The binder covers a helical face of its target, where leucines and a valine lie among acidic side chains, along with neighbouring loops that carry a tryptophan and a proline. The target is a phosphopantetheine-binding protein from Terasakiella pusilla, possibly just one domain of it, and the binder is a nanobody. Binding was never measured, and every structure and effect described here is a computational prediction.

Target sequence: MTKQMTREEVTEFLFSKEWVPGVTLDESSLDKTFSEVGLDSLDLLNVIVEFEDELEIDIDINGEENISTLNNVIDLILRIQADPKIQQVG

Starting nanobody: QVQLQESGGGLVQAGGSLRLSCAASGNTSELPVMGWYRQAPGKEREFVAAIDRRGRTFYADSVKGRFTISRDNAKNTVYLQMNSLKPEDTAVYYCASYFRRYWGQGTQVTVSS

Predicted complex (target, then binder):
């Protein structure tokens, strides 16, 4: 079983990468929308792919919840890693 | 540095097909996800399709079922097969990679009735 991440670890992972050059993410970014911090749909997919690789699970975001802030992404990652059975085929 | 080069754009009639290519060169080891955006004049750039290094594909609803993205990792090239083209698909198509750090110059796709 691969290591699970705490909320703090997920948050640090997001802050540790230079996702967009010149954009610094910190705790004040967590409640802002993706567009307010300069991230878009491809960036979300990249984040999801990075977490899938790290956690060795599949995350299907098609039809997922309203994902508009960094906190929403963190909540999604924490929920999926805690119950991989909610992964769906279609 | 990574450079992305699009090709395959052009003029096509509605209902027709085009295949776009995006060749990546330079230090390509950091390209786990590549994708396509498009931008019509006066509109914001919008997501079209993405493919990850595992071959998993993702599509905007507006192109699902008509466009197919694929990837040739040996050539560091991503393809966008566009079928059943509509005038609303008219745009400059941009290849983009890993968190939009690398962009191509764009290739014009024009769909006429």

Residues are numbered sequentially along each chain, without an antibody numbering scheme. All changes are in the binder, and each variant is compared with the running best, initially the starting nanobody.

What does Arg54→Glu/Arg101→Tyr do, given that Arg54 in CDR2 forms a salt bridge with target Glu52 and Arg101 in CDR3 rests on target Pro21?

The modelled interaction is about as strong as before, and the pair is not kept. Glu54 has no lasting contact, while Tyr101 hydrogen-bonds to target Glu18 and lies against Val20 and Pro21. Binder Phe99 also reaches target Val20. These gains may offset the lost bridge, or neither arginine may matter much here.

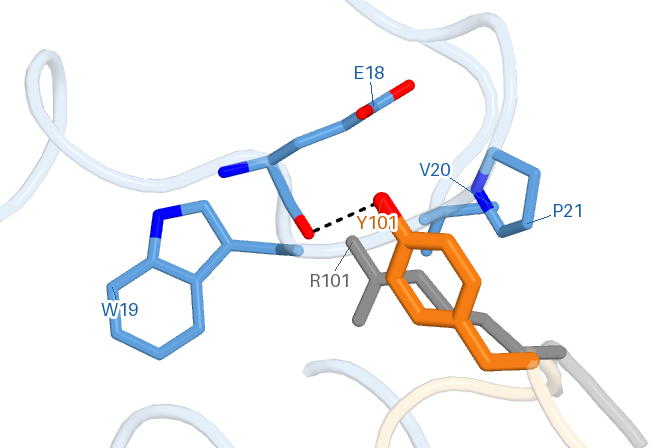
Arg101→Tyr beside target Glu18, Trp19, Val20 and Pro21, with the old side chain gray, the new one orange and target residues blue. Here and below, any dashes link polar atoms that lie close in one sampled model; the discussion ignores those that don't recur across predictions.

How does Arg54→Tyr/Tyr98→Phe fare, replacing the bridge to target Glu52 and a CDR3 tyrosine that only grazes target Asn46 and Glu50?

It ranks lower and is dropped. No reliable pose emerges, so contacts cannot show whether the lost charge, the lost hydroxyl or their combination is responsible.

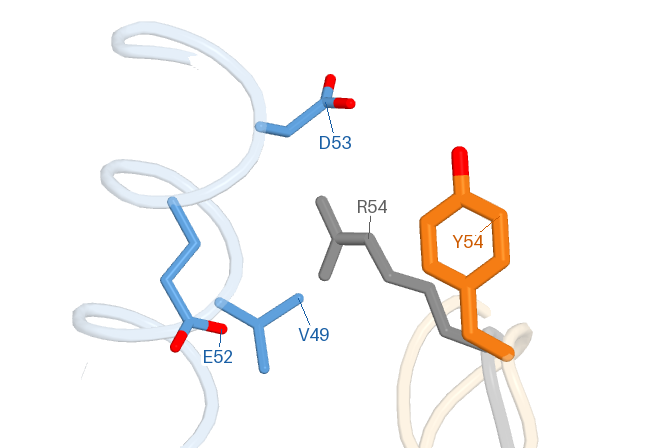
Arg54→Tyr near target Val49, Glu52 and Asp53, with the variant overlaid on the earlier design's pose.

What happens when Arg54→Tyr alone replaces the salt bridge to target Glu52?

The ranking holds level, and the starting design stays. Tyr54 lies against target Glu52, and binder Arg56 gains contact with target Asp60. This bridge therefore seems dispensable, which points to Tyr98→Phe, alone or in combination, as the previous variant's problem.

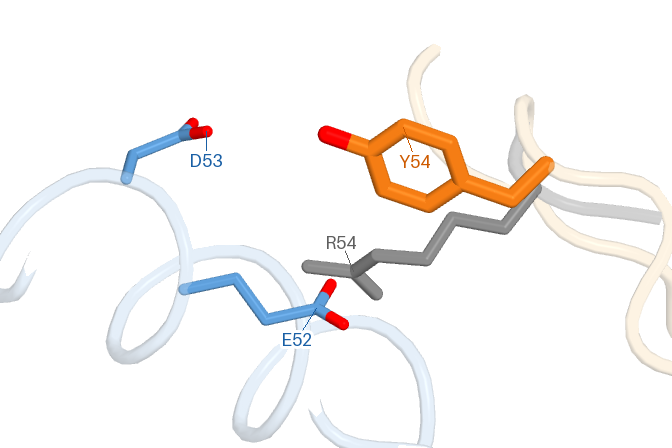
Arg54→Tyr near target Glu52 and Asp53, with the old binder overlaid on the new pose.

In CDR3, Phe99 sits against target Trp19 and Asn46, while Arg100 bridges target Asp40 and Asp43 and hydrogen-bonds to the Gly38 backbone. What follows from Phe99→Met/Arg100→Asn?

The modelled interaction hardly shifts, so neither change is carried forward. Met99 keeps both of the ring's partners, and Asn100 makes a hydrogen bond to target Asp40. A flexible hydrophobic chain and a neutral hydrogen-bond donor appear to be adequate substitutes, at least together.

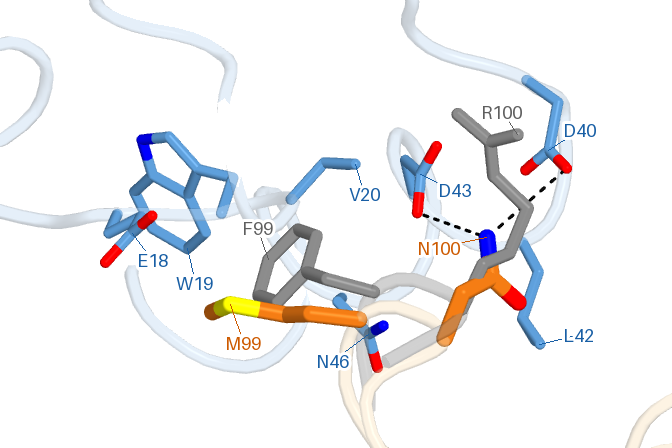
Phe99→Met/Arg100→Asn among target Trp19, Asp40, Asp43 and Asn46.

Where does Pro32→Thr/Phe99→Leu rank, when Pro32 in CDR1 just brushes target Asn46 and Glu50, and Phe99 contacts target Trp19 and Asn46?

It ranks alongside the running best without replacing it. Thr32 hydrogen-bonds to target Asn46, while Leu99 retains only Trp19. One contact with that asparagine may simply have been traded for another.

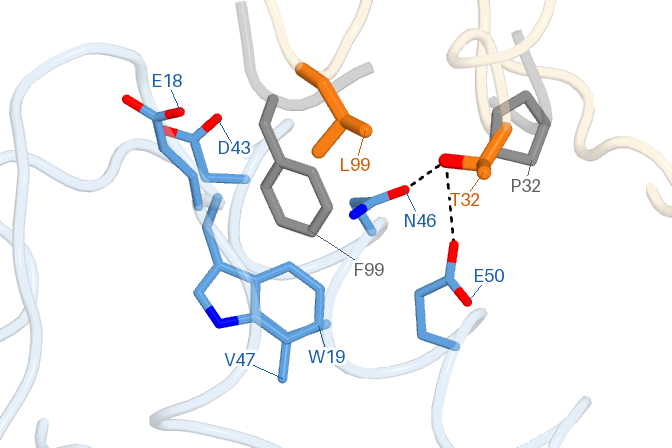
Pro32→Thr/Phe99→Leu near target Trp19, Asn46 and Glu50.

What is the effect of Phe99→Tyr, which adds a hydroxyl to the ring lying against target Trp19 and Asn46?

The modelled interaction gets much stronger, and this variant becomes the running best. Tyr99 keeps both partners and now touches and hydrogen-bonds to target Glu50. In CDR2, Ala50, Asp52 and Phe58 gain contacts with target Leu42, Leu45 and Ser41 respectively, though binder Arg100 fits less closely against target Asp40. A ring reaching Glu50 plausibly helps seat the whole binder along the helix.

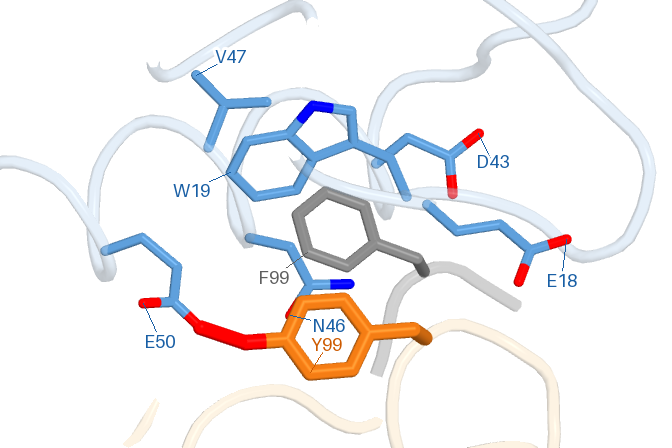
Phe99→Tyr among target Trp19, Asp43, Asn46 and Glu50.

Ile51 in CDR2 scarcely meets target Leu45, whereas Arg100 engages target Val20, Gly38, Asp40 and Asp43. How does Ile51→Val/Arg100→Ser compare?

This variant ranks far lower and is discarded. Neither new residue holds a steady contact, and the three contacts CDR2 had just gained disappear, although binder Phe58 picks up target Asn62. Serine may be too short to reach the aspartates, where asparagine still reached one, but Val51 could also have unsettled CDR2.

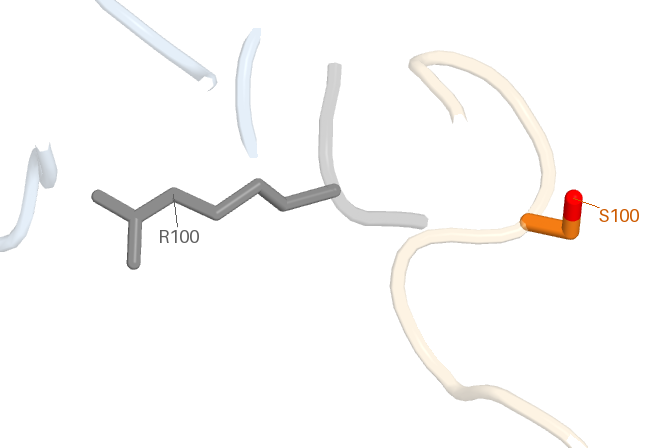
Arg100→Ser, with the old binder overlaid on the new pose.

In the running best, Arg54 bridges target Glu52 and Asp58, while Arg101 bonds to both the side chain and backbone of target Glu18 and touches Pro21. What comes of Arg54→Lys/Arg101→Leu?

The modelled interaction gets weaker, so both arginines stay. Lys54 preserves the two salt bridges, but Leu101 finds no steady partner. Suspicion falls on leucine, perhaps poorly suited to a polar edge, though the two changes are not separated.

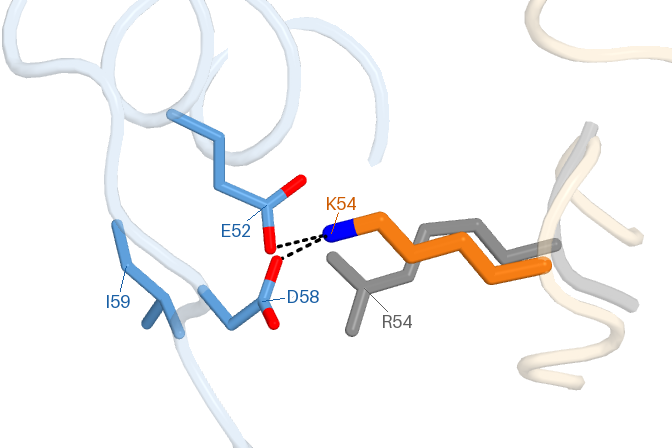
Arg54→Lys beside target Glu52, Asp58 and Ile59.

Phe58 in CDR2 covers target Ser41, Leu44, Leu45 and Ile61. What does Phe58→Leu do?

There is little difference in rank, and Phe58 is retained. Leu58 still contacts target Ser41 and Ile61 but gives up the two leucines. A smaller nonpolar side chain apparently covers enough of this patch.

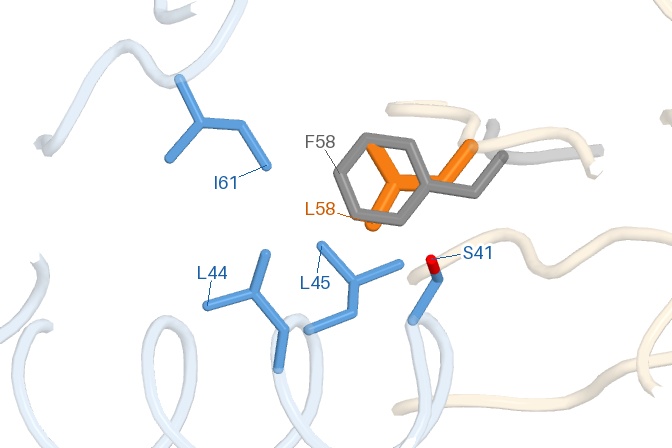
Phe58→Leu against target Ser41, Leu44, Leu45 and Ile61.

How does the design respond to Pro32→Asp, at a CDR1 position now resting on target Val49?

It ranks higher, and Asp32 joins Tyr99 in the running best. The aspartate touches the same valine, so contacts do not explain the gain. Removing proline may let the loop settle differently, but that is conjecture.

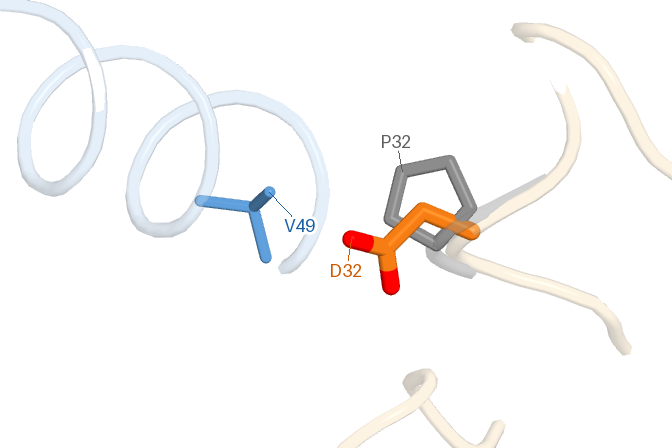
Pro32→Asp next to target Val49.

What about Ala50→Thr/Tyr99→Phe, where Ala50 touches target Leu42, and Tyr99 lies on target Trp19, Asn46 and Glu50, hydrogen-bonding to the last?

The modelled interaction gets stronger, and both changes are carried forward. Thr50 contacts target Ser41 as well as Leu42. Phe99 keeps the tyrosine's three neighbours, adds target Val20, Asp43 and Val47, and hydrogen-bonds through its backbone to Asn46. Binder Val33 gains target Val49, while framework Phe47 loses target Asp40 and Leu42. Either change could be responsible, but the hydroxyl at 99 is evidently unnecessary in this setting, perhaps because the ring now sits snugly without it.

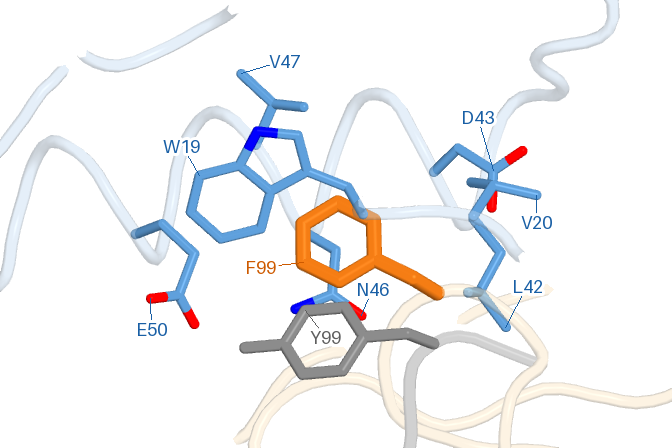
Tyr99→Phe surrounded by target Trp19, Val20, Asp43, Asn46, Val47 and Glu50.

Met34 in CDR1 makes only glancing contact with target Leu42, as does Tyr98 with target Lys17, Asn46 and Glu50. Where does Met34→Val/Tyr98→Glu land?

It ranks lower and is set aside. Val34 and Glu98 remain marginal, near target Leu42 and Asn46 respectively. Elsewhere, binder Val33, Tyr37 and Arg56 lose contacts with target Val49, Leu42 and Leu45, in that order. Position 34 usually faces a nanobody's core, so valine might disturb the support for these residues, though it is not tested alone.

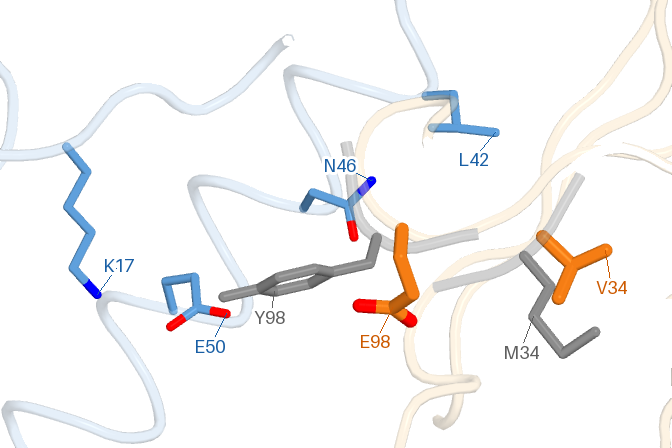
Met34→Val/Tyr98→Glu near target Lys17, Leu42, Asn46 and Glu50.

Arg54 pairs with target Glu52 and Asp58, and Arg56 bridges target Glu52, lies along Leu45 and hydrogen-bonds to the Ile59 backbone. What results from Arg54→His/Arg56→Lys?

The modelled interaction gets much weaker, and the running best stands. The model cannot place this variant with confidence. Since position 54 tolerated other residues earlier, Lys56 is the likelier cause: it keeps the charge but lacks arginine's broad group of hydrogen-bond donors.

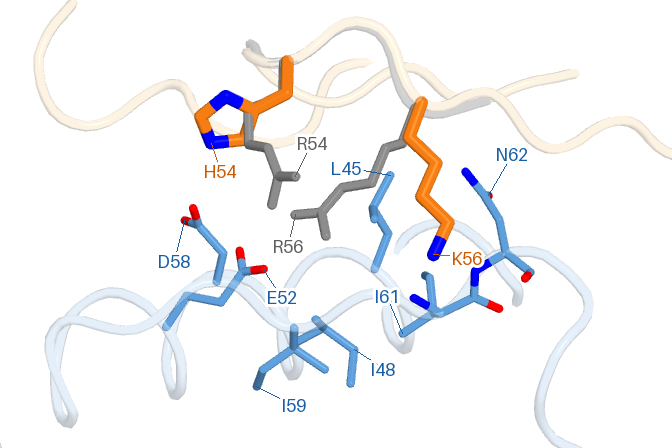
Arg54→His/Arg56→Lys near target Leu45, Glu52, Asp58 and Ile59, with the variant overlaid on the earlier design's pose.

How does Phe58→Tyr/Arg101→His perform, with Phe58 on target Ser41, Leu45 and Ile61, and Arg101 touching target Pro21 and bonding to the backbones of Glu18 and Trp19?

Far below the running best is where it ranks, so it is not kept. Tyr58 loses target Ser41, and His101 retains only Pro21. Binder Arg56 leaves target Leu45, and binder Phe99 loses its backbone bond to target Asn46. A hydroxyl may fit badly in the largely nonpolar patch at 58, but histidine's share cannot be separated.

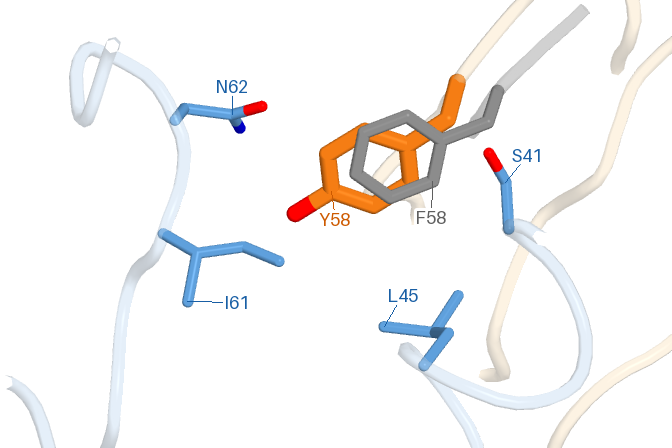
Phe58→Tyr beside target Ser41, Leu45, Ile61 and Asn62.

What does Arg56→Ser do by itself, at the position contacting target Leu45, Glu52 and the Ile59 backbone?

The modelled interaction weakens sharply, and Arg56 stays. Ser56 only skims target Leu45, Asp60 and Asn62, without the salt bridge or backbone bond. Binder Val33 also loses target Val49, and framework Tyr37 loses close contact with target Asp40 and Leu42. Arginine's length, charge and hydrogen bonding seem to steady the wider interface, consistent with the variant carrying lysine here.

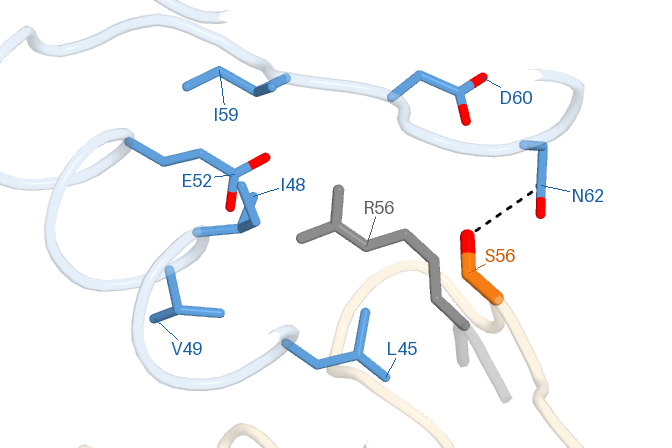
Arg56→Ser near target Leu45, Glu52, Ile59, Asp60 and Asn62.

What happens with Tyr98→Glu/Arg101→Glu, replacing the tyrosine that grazes target Lys17, Asn46 and Glu50 and the arginine that holds target Glu18, Trp19 and Pro21?

The variant ranks higher and becomes the running best. Glu98 settles against target Asn46 despite the like charge of nearby Glu50, while Glu101 has no stable contact. Binder Phe47 regains target Asp40 and Leu42, and binder Arg100 regains target Val20, though Thr50 and Phe99 shed some contacts. These shifts do not clearly explain the gain. They do suggest that Arg101's bonds are dispensable, so losing them is unlikely to be the whole explanation for the leucine and histidine variants.

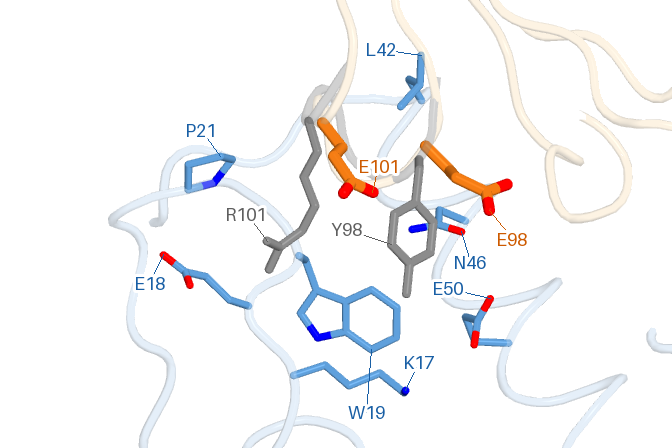
Tyr98→Glu/Arg101→Glu near target Lys17, Glu18, Pro21, Asn46 and Glu50.

This design is the best overall, ranking far above the start with a confidently predicted interface. It carries Pro32→Asp/Ala50→Thr/Tyr98→Glu/Arg101→Glu, with position 99 back at phenylalanine.

Final nanobody: QVQLQESGGGLVQAGGSLRLSCAASGNTSELDVMGWYRQAPGKEREFVATIDRRGRTFYADSVKGRFTISRDNAKNTVYLQMNSLKPEDTAVYYCASEFREYWGQGTQVTVSS

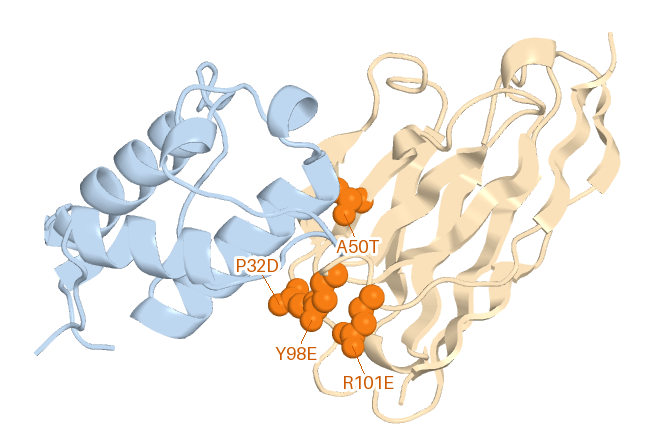
The whole final complex, with the target pale blue, the binder pale orange and side chains that differ from the start as orange spheres.

On this target, the predictions favor covering the helix around Leu42, Leu45 and Val49 with binder Val33, Tyr37, Phe47, Thr50 and Asp52. Binder position 58 suits a nonpolar side chain, phenylalanine or leucine, against target Ser41 and Ile61. Position 99 does best with an aromatic ring spanning target Trp19, Asn46 and Glu50, with the value of a hydroxyl depending on the rest of the design.

The clearest predicted requirement is binder Arg56, tied to target Glu52 and the Ile59 backbone. Position 100 appears to need a hydrogen-bond donor that reaches target Asp40, with arginine also reaching Asp43, while position 54 is more forgiving. Although the target is acidic, the predictions favor aspartate at binder position 32 and glutamates at 98 and 101 as a pair, so positive charge is not needed throughout.

The chief thing to avoid is shortening binder Arg56. Lysine at 56, serine at 100, tyrosine at 58, phenylalanine at 98, valine at 34 or 51, and leucine or histidine at 101 also call for caution, though each appears in a lower-ranking variant only alongside another change.